Nanobody variants against a DUF2384 domain-containing protein

The target is a DUF2384 domain-containing protein from Actinomycetes. The site lies toward its C-terminal end, where helices and loops present a mixture of hydrophobic and charged side chains.

Target sequence: MTNRTALESEQRPGLRAYEDSVRSTLPEVVTKLREILGVRLVAYIGNVKSTQPVATWASGQRSPGEVDADRLRLAFQIAGLLRERYSATTVQSWFKGMNPALGDIAPARVLRESDPVEVGTDLLAAAKSFAFVG

Starting nanobody (VHH) sequence: EVQLVESGGGVVQPGGSLRLSCAASGFDLRFYGMSWVRQAPGKGPEWVSSIGLASSRTLYADSVKGRFTISRDNSKNTLYLQMNSLRPEDTALYYCARDRSFFPNGRYSVSSQGTLVTVSS

Modelled complex:
Amino acid sequence: MTNRTALESEQRPGLRAYEDSVRSTLPEVVTKLREILGVRLVAYIGNVKSTQPVATWASGQRSPGEVDADRLRLAFQIAGLLRERYSATTVQSWFKGMNPALGDIAPARVLRESDPVEVGTDLLAAAKSFAFVG
Amino acid sequence: EVQLVESGGGVVQPGGSLRLSCAASGFDLRFYGMSWVRQAPGKGPEWVSSIGLASSRTLYADSVKGRFTISRDNSKNTLYLQMNSLRPEDTALYYCARDRSFFPNGRYSVSSQGTLVTVSS
Repeated sequence: MTNRTALESEQRPGLRAYEDSVRSTLPEVVTKLREILGVRLVAYIGNVKSTQPVATWASGQRSPGEVDADRLRLAFQIAGLLRERYSATTVQSWFKGMNPALGDIAPARVLRESDPVEVGTDLLAAAKSFAFVG
Repeated sequence: EVQLVESGGGVVQPGGSLRLSCAASGFDLRFYGMSWVRQAPGKGPEWVSSIGLASSRTLYADSVKGRFTISRDNSKNTLYLQMNSLRPEDTALYYCARDRSFFPNGRYSVSSQGTLVTVSS
């Protein structure tokens, strides 16, 4: 009798959110992300000063720069992870509130100010801690 | 210009202590994870330690755990490595790096040139 069934029988937290973030087009990411976070928070993470560009990203008429697209995909992965446990309102509050696991900086600000490739591990760890520890 | 400049290397006897510093310029240290890496003569780079955005989020290689302490001072934009109970096998070129990954086999976006630490009698 093998004990190899753990991966097959185990639901990995956040796996669906990761897969969705990789497989979705950027317009789909933005569309779903603004439903969770609201358009103003998406604009902030996407490094624009108004909400009009968000609509053009969602429709596919325009694309954000590559780094900002990476920020939006990371935000989408995080938001999806948190939505496994929490309401959209709670997820929005998590993005806006200062977070001790991030040195008392709000996750949305970390996303906006950092290189998303370099900060993703810290952000995902903070999100998983909130989702699964409390 | 994004730069990391380290200092504090030197020659020390076994059992001694050194503190390495790594000053960052051109970017705000508080928004990035940071690592120390070392390279012994004739060997490839070896990850030593990492620190996350929160100063309490730290990792150490098994070979240095309990002897080395990574820390940061965001007000001075500086990363530190306190090295205690040094051994001859700690002899290496030490450099700091802006970490793309919190894991030991991560890639680094910016690194310093390195400061030599020699542990010998």

The site spans target residues Pro100 to Ala125. Numbering runs sequentially along each chain, with no antibody scheme applied. All structures are predictions, and every outcome is computed from their interfaces rather than measured. Each step changes the parent, the best design so far, and is compared with it.

Step 1. A54D, in the binder's CDR2 loop, ranks far below the parent. Ala54 rests against target Ala101, whereas the aspartate variant cannot be placed reliably on the target. A larger, charged side chain probably fits poorly beside this mostly nonpolar loop.

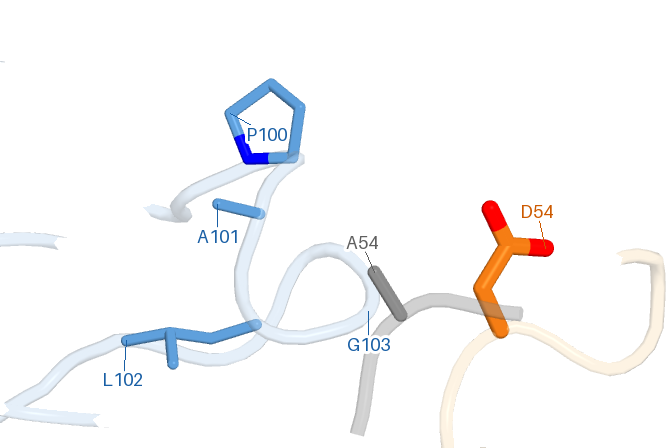
A54D near target Pro100, Ala101 and Leu102, with the old side chain in gray, the new one in orange and target residues in blue. In every panel, a dashed line is a polar contact in that particular model; a bond that most other predictions lack is treated as absent in the text.

Step 2. L53I, also in CDR2, is predicted to bind much worse. Leu53 nestles among target Leu102, Val110, Val119 and Asp122, with a backbone hydrogen bond to Asp122. Isoleucine leaves the pose uncertain. It is the same size but branches nearer the backbone, which suggests that shape matters in this hydrophobic patch.

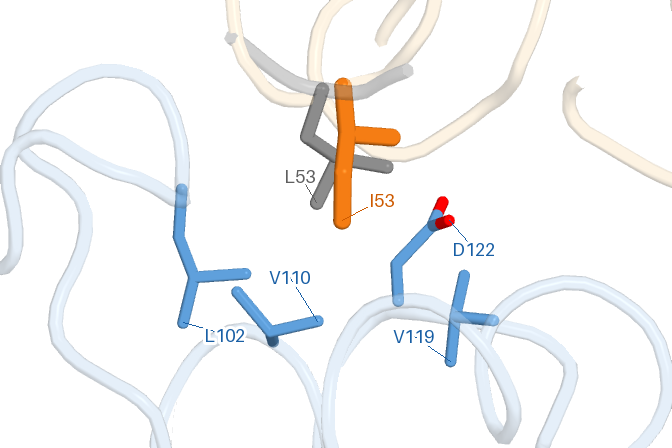
L53I with target Leu102, Val110, Val119 and Asp122.

Step 3. R30Q in CDR1, together with A54S, scores about level with the parent, which is retained. Gln30 keeps the contact with target Ile105 while removing a positive charge near target Arg109. Ser54 touches target Ala101 as alanine does, and binder Arg100 gains contact with target Glu118. Any relief of charge repulsion brings no net benefit in this pair.

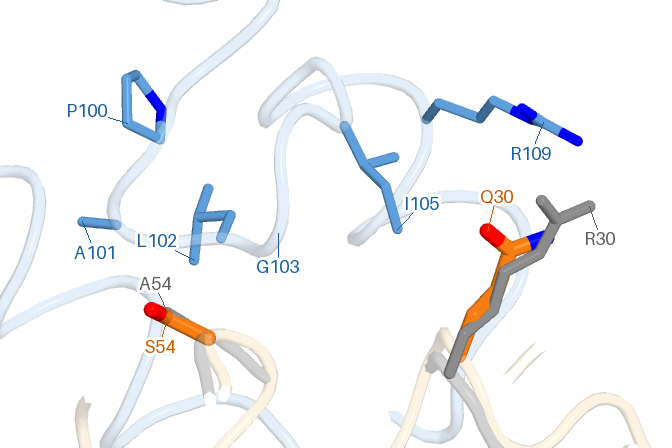
R30Q and A54S with target Ala101, Ile105 and Arg109.

Step 4. D99P, in CDR3, ranks far higher and becomes the parent. Both residues only graze target Glu118, but the neighbouring binder Arg100 now forms a salt bridge with it. Proline restricts the backbone and may hold the loop in a favorable shape. Removing a negative charge near the glutamate could also contribute.

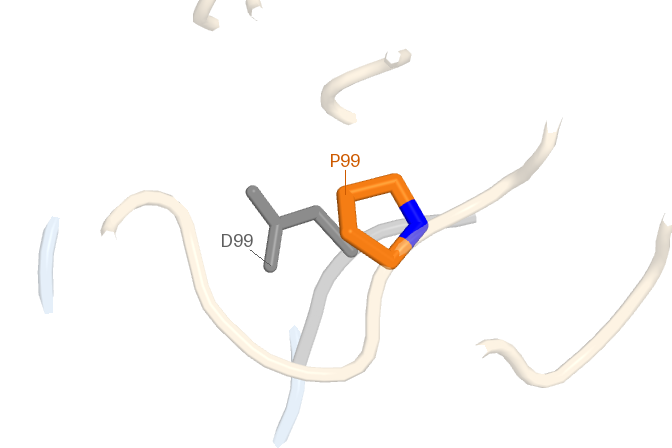
D99P, with no target residue close enough to draw.

Step 5. Y32L, in CDR1, scores far below the parent. Tyr32 lies against target Glu118, while leucine yields no dependable model of the complex. The broad aromatic ring may supply packing that a shorter, branched side chain cannot.

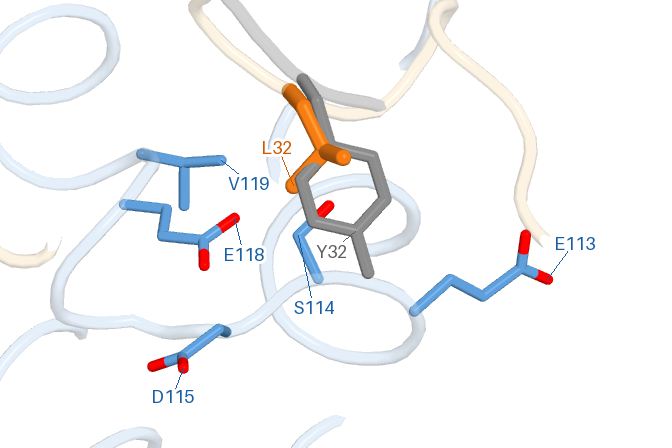
Y32L with target Ser114, Asp115 and Glu118.

Step 6. S101G, in CDR3, is predicted to bind better and is carried forward. Ser101 only brushes target Thr121, whereas Gly101 makes a backbone-to-backbone hydrogen bond with target Glu118. Binder Arg100 loses its salt bridge to that glutamate. Glycine's wider range of backbone angles probably helps the loop settle against the helix.

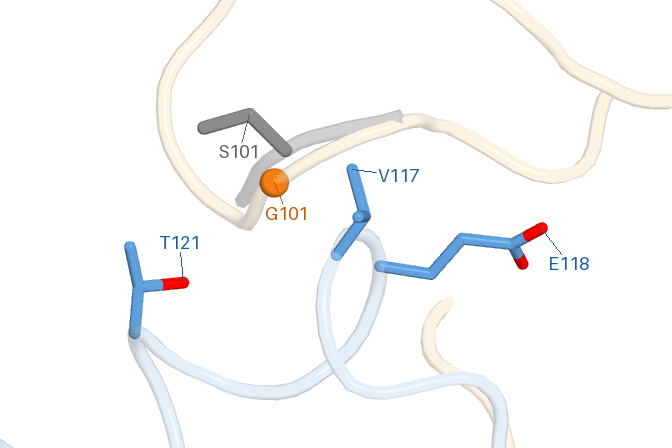
S101G with target Val117, Glu118 and Thr121.

Step 7. With L53W, the design ranks far lower. The parent's Leu53 contacts target Leu102, Val110 and Asp122, but the tryptophan variant has no trustworthy pose. Its double ring is likely too bulky for the space that leucine fills.

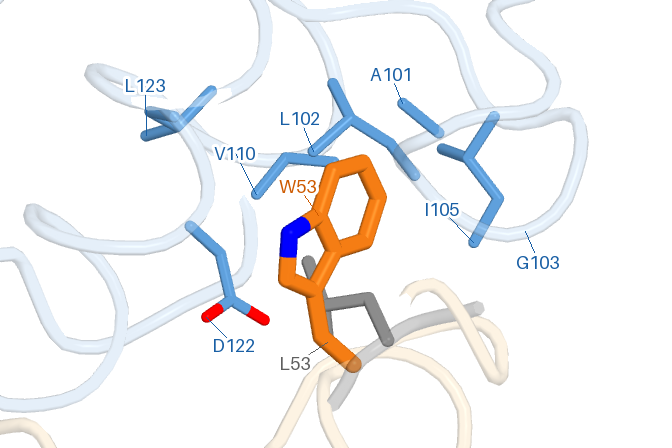
L53W laid onto the parent's pose, with target Leu102, Val110 and Asp122.

Step 8. R57E, in CDR2, scores below the parent. Arg57 forms a salt bridge with target Asp122. With the charge reversed, the binder adopts a different pose, in which Glu57 touches target Tyr18 and pairs with target Lys128. Repulsion from Asp122 may disfavor the original arrangement.

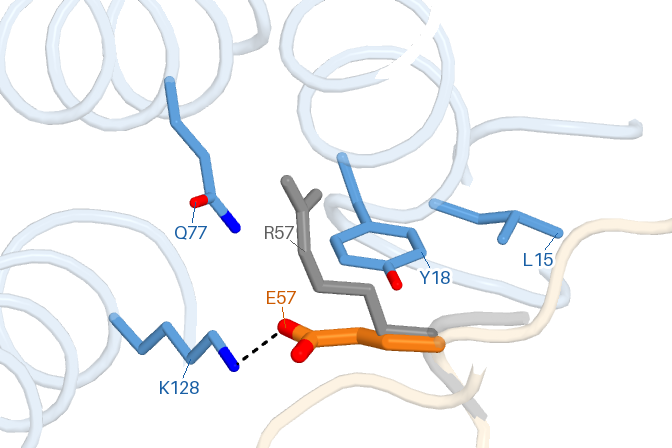
R57E with target Tyr18 and Lys128, the parent binder laid onto the new pose.

Step 9. G52S and L53F, adjacent in CDR2, are together predicted to bind much worse. In the parent, Gly52 skims target Asp122 and Leu53 sits against target Leu102, Val110 and Asp122. The variant's placement is unresolved. Crowding is plausible because both changes add bulk, but their effects cannot be separated.

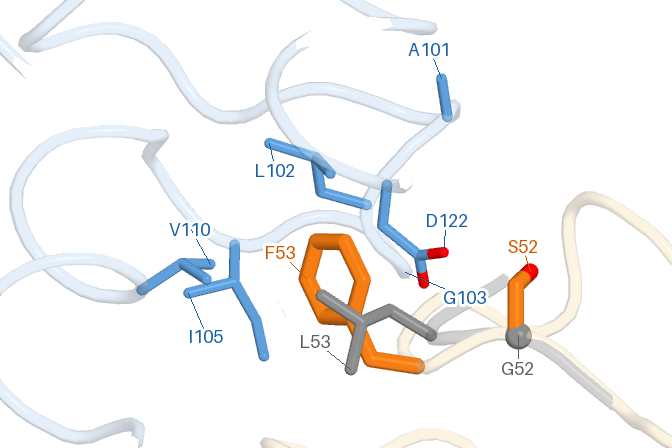
G52S and L53F laid onto the parent's pose, with target Leu102, Val110 and Asp122.

Step 10. F31L, in CDR1, ranks far lower. Phe31 spreads across target Ile105, Arg109 and Glu113. Leu31 keeps the backbone hydrogen bond to target Ser114 but packs only against Ile105, suggesting that the ring is needed to cover this surface. Elsewhere in the binder, Arg100 gains contact with target Glu118, Arg30 leaves target Ile105, and Phe102 loses its backbone hydrogen bond to target Thr121.

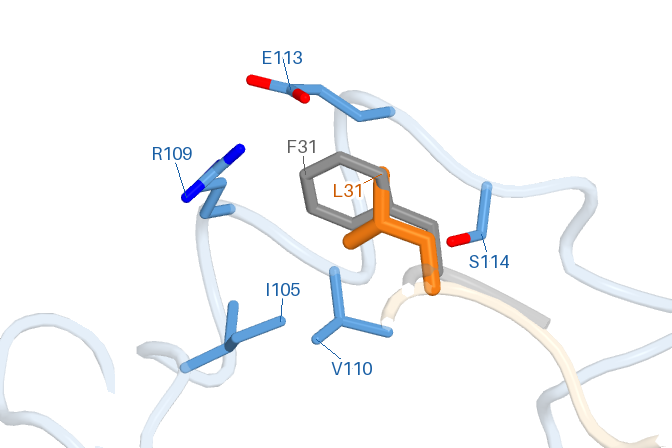
F31L with target Ile105, Arg109, Glu113 and Ser114.

Step 11. G33P in CDR1, combined with A54S, scores above the parent, and both changes are kept. Gly33 has no consistent contact, whereas Pro33 rests on target Glu118. Ser54 preserves the contact with target Ala101, and binder Gly101 loses its hydrogen bond to Glu118. Proline may add packing and stiffen the loop, although neither change is tested alone.

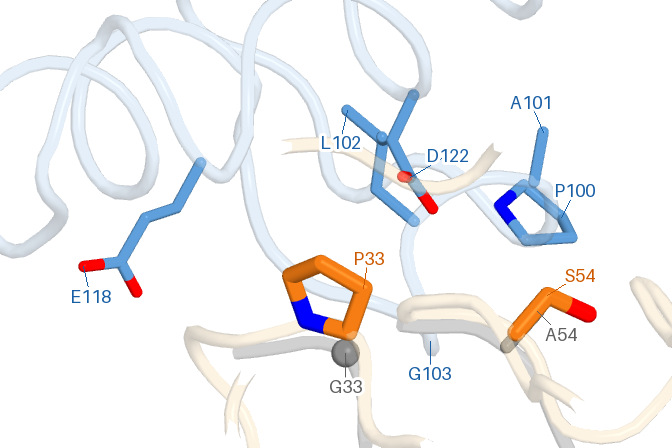
G33P and A54S with target Ala101, Glu118 and Asp122.

Step 12. The CDR3 pair P99Y and R100I is predicted to bind far worse. Tyr99 loses proline's marginal contact with target Glu118. Ile100 touches target Val117, as arginine does, and also reaches Glu118, but the bond from binder Phe102 to target Thr121 disappears. An altered loop shape may outweigh the added packing, with either change potentially responsible.

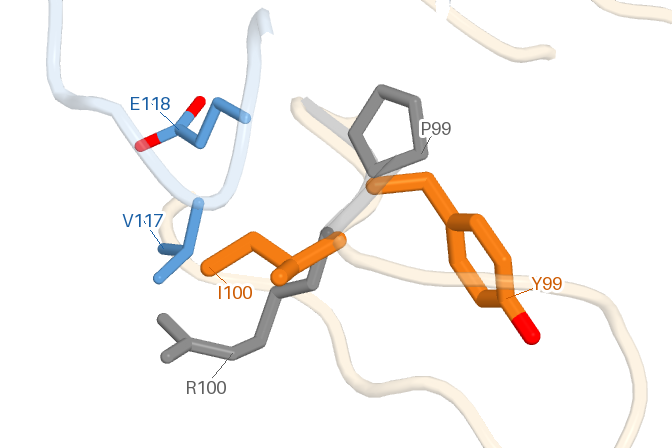
P99Y and R100I with target Val117 and Glu118.

Step 13. P99K alone ranks far below the parent. Lysine, like proline, hardly reaches target Glu118. Binder Gly101 regains its backbone bond to Glu118, while binder Arg57 loses its packing against target Asp122. These shifts do not readily explain so large a drop, which hints that proline's backbone constraint matters more than charge here.

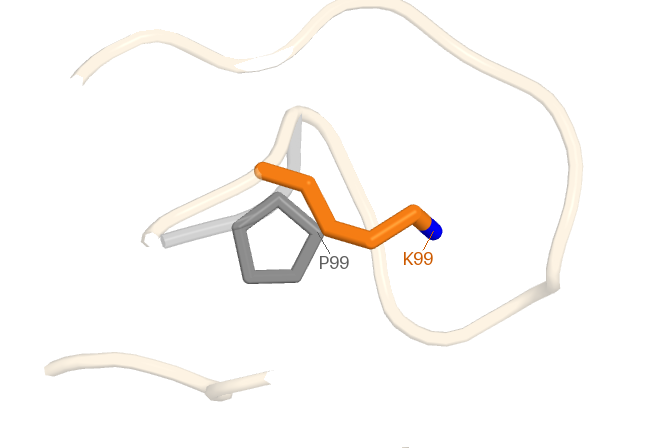
P99K, with no target residue near enough to show.

Step 14. R98N, at the base of CDR3, scores far below the parent. Arginine's salt bridge with target Glu118 gives way to a hydrogen bond from the shorter, neutral asparagine. Binder Tyr32 loses contact with target Ser114 and Glu118, and binder Phe102 loses its bond to target Thr121. New contacts from binder Pro33 to target Val119 and from binder Arg100 to Glu118 do not compensate. The charge pair probably helps position the surrounding loops.

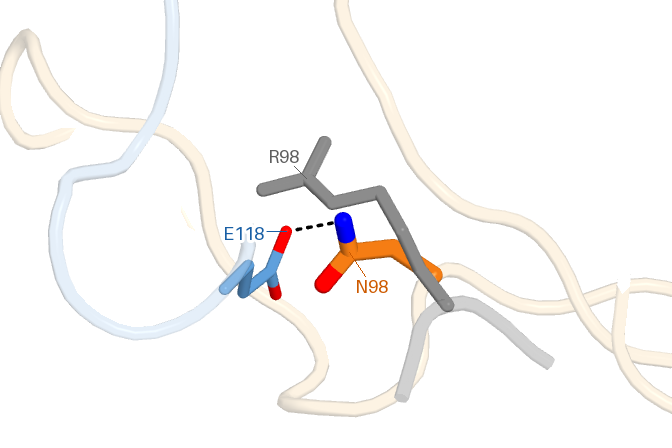
R98N with target Glu118.

Step 15. With R57Y, predicted binding is much worse. Tyr57 still lies against target Asp122 but cannot reproduce arginine's salt bridge. Binder Phe102 also trades its hydrogen bond to target Thr121 for simple packing. Contact alone seems a poor substitute for a positive charge facing this aspartate.

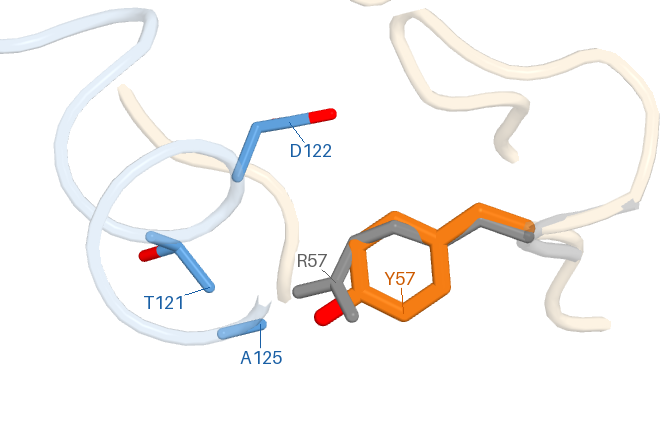
R57Y with target Thr121, Asp122 and Ala125.

Step 16. R30Q with R57Y ranks far lower than the parent. Gln30 stays on target Ile105 and removes the like charge near target Arg109, while Tyr57 again touches target Asp122 without a salt bridge. Binder Phe102 makes the same trade as before, and binder Leu53 loses target Val119. Step 15 shows that R57Y suffices for a large drop, and R30Q does not rescue it.

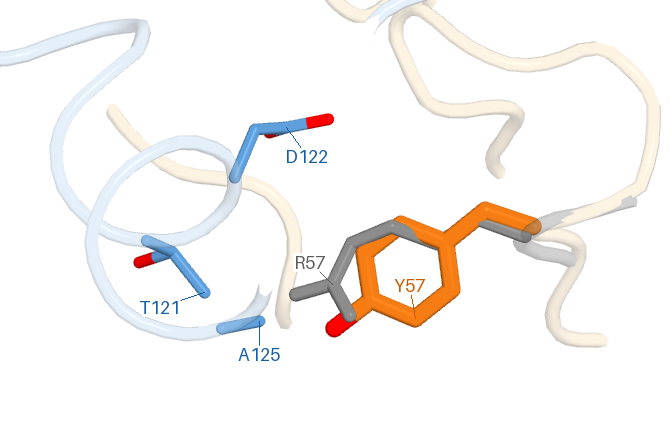
R57Y in the double variant, with target Thr121, Asp122 and Ala125.

The best design is the step 11 variant, carrying G33P, A54S, D99P and S101G. It ranks far higher than the start, and its interface is predicted with confidence.

Final sequence: EVQLVESGGGVVQPGGSLRLSCAASGFDLRFYPMSWVRQAPGKGPEWVSSIGLSSSRTLYADSVKGRFTISRDNSKNTLYLQMNSLRPEDTALYYCARPRGFFPNGRYSVSSQGTLVTVSS

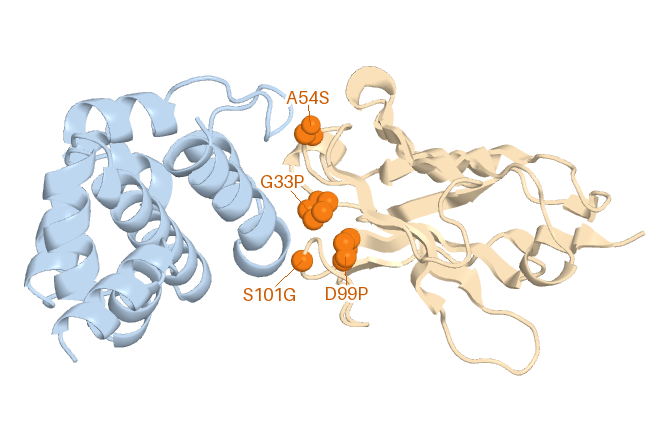
The final complex, with the target in pale blue, the binder in pale orange and the side chains that differ from the start as orange spheres.

The predictions favor a binder that meets two acidic residues on the target helix with positive charges: Arg98 against target Glu118 and Arg57 against target Asp122. Binder Tyr32 and Pro33 add packing around Glu118, and binder Ser109 hydrogen bonds to it. Alongside, the models prefer aromatic Phe31 across target Ile105, Arg109 and Glu113, and the particular shape of Leu53 among target Leu102, Val110 and Val119.

In CDR3, the predictions favor Pro99 and Gly101, apparently for their backbone properties. Several low-ranking variants lose the hydrogen bond from binder Phe102 to target Thr121, so it is worth watching. At binder position 54, small, neutral alanine or serine is tolerated. The models disfavor neutral replacements for Arg57 or Arg98, acidic residues at 54 or 57, leucine in place of the rings at 31 or 32, a bulkier or differently branched side chain at 53, and loss of the proline at 99.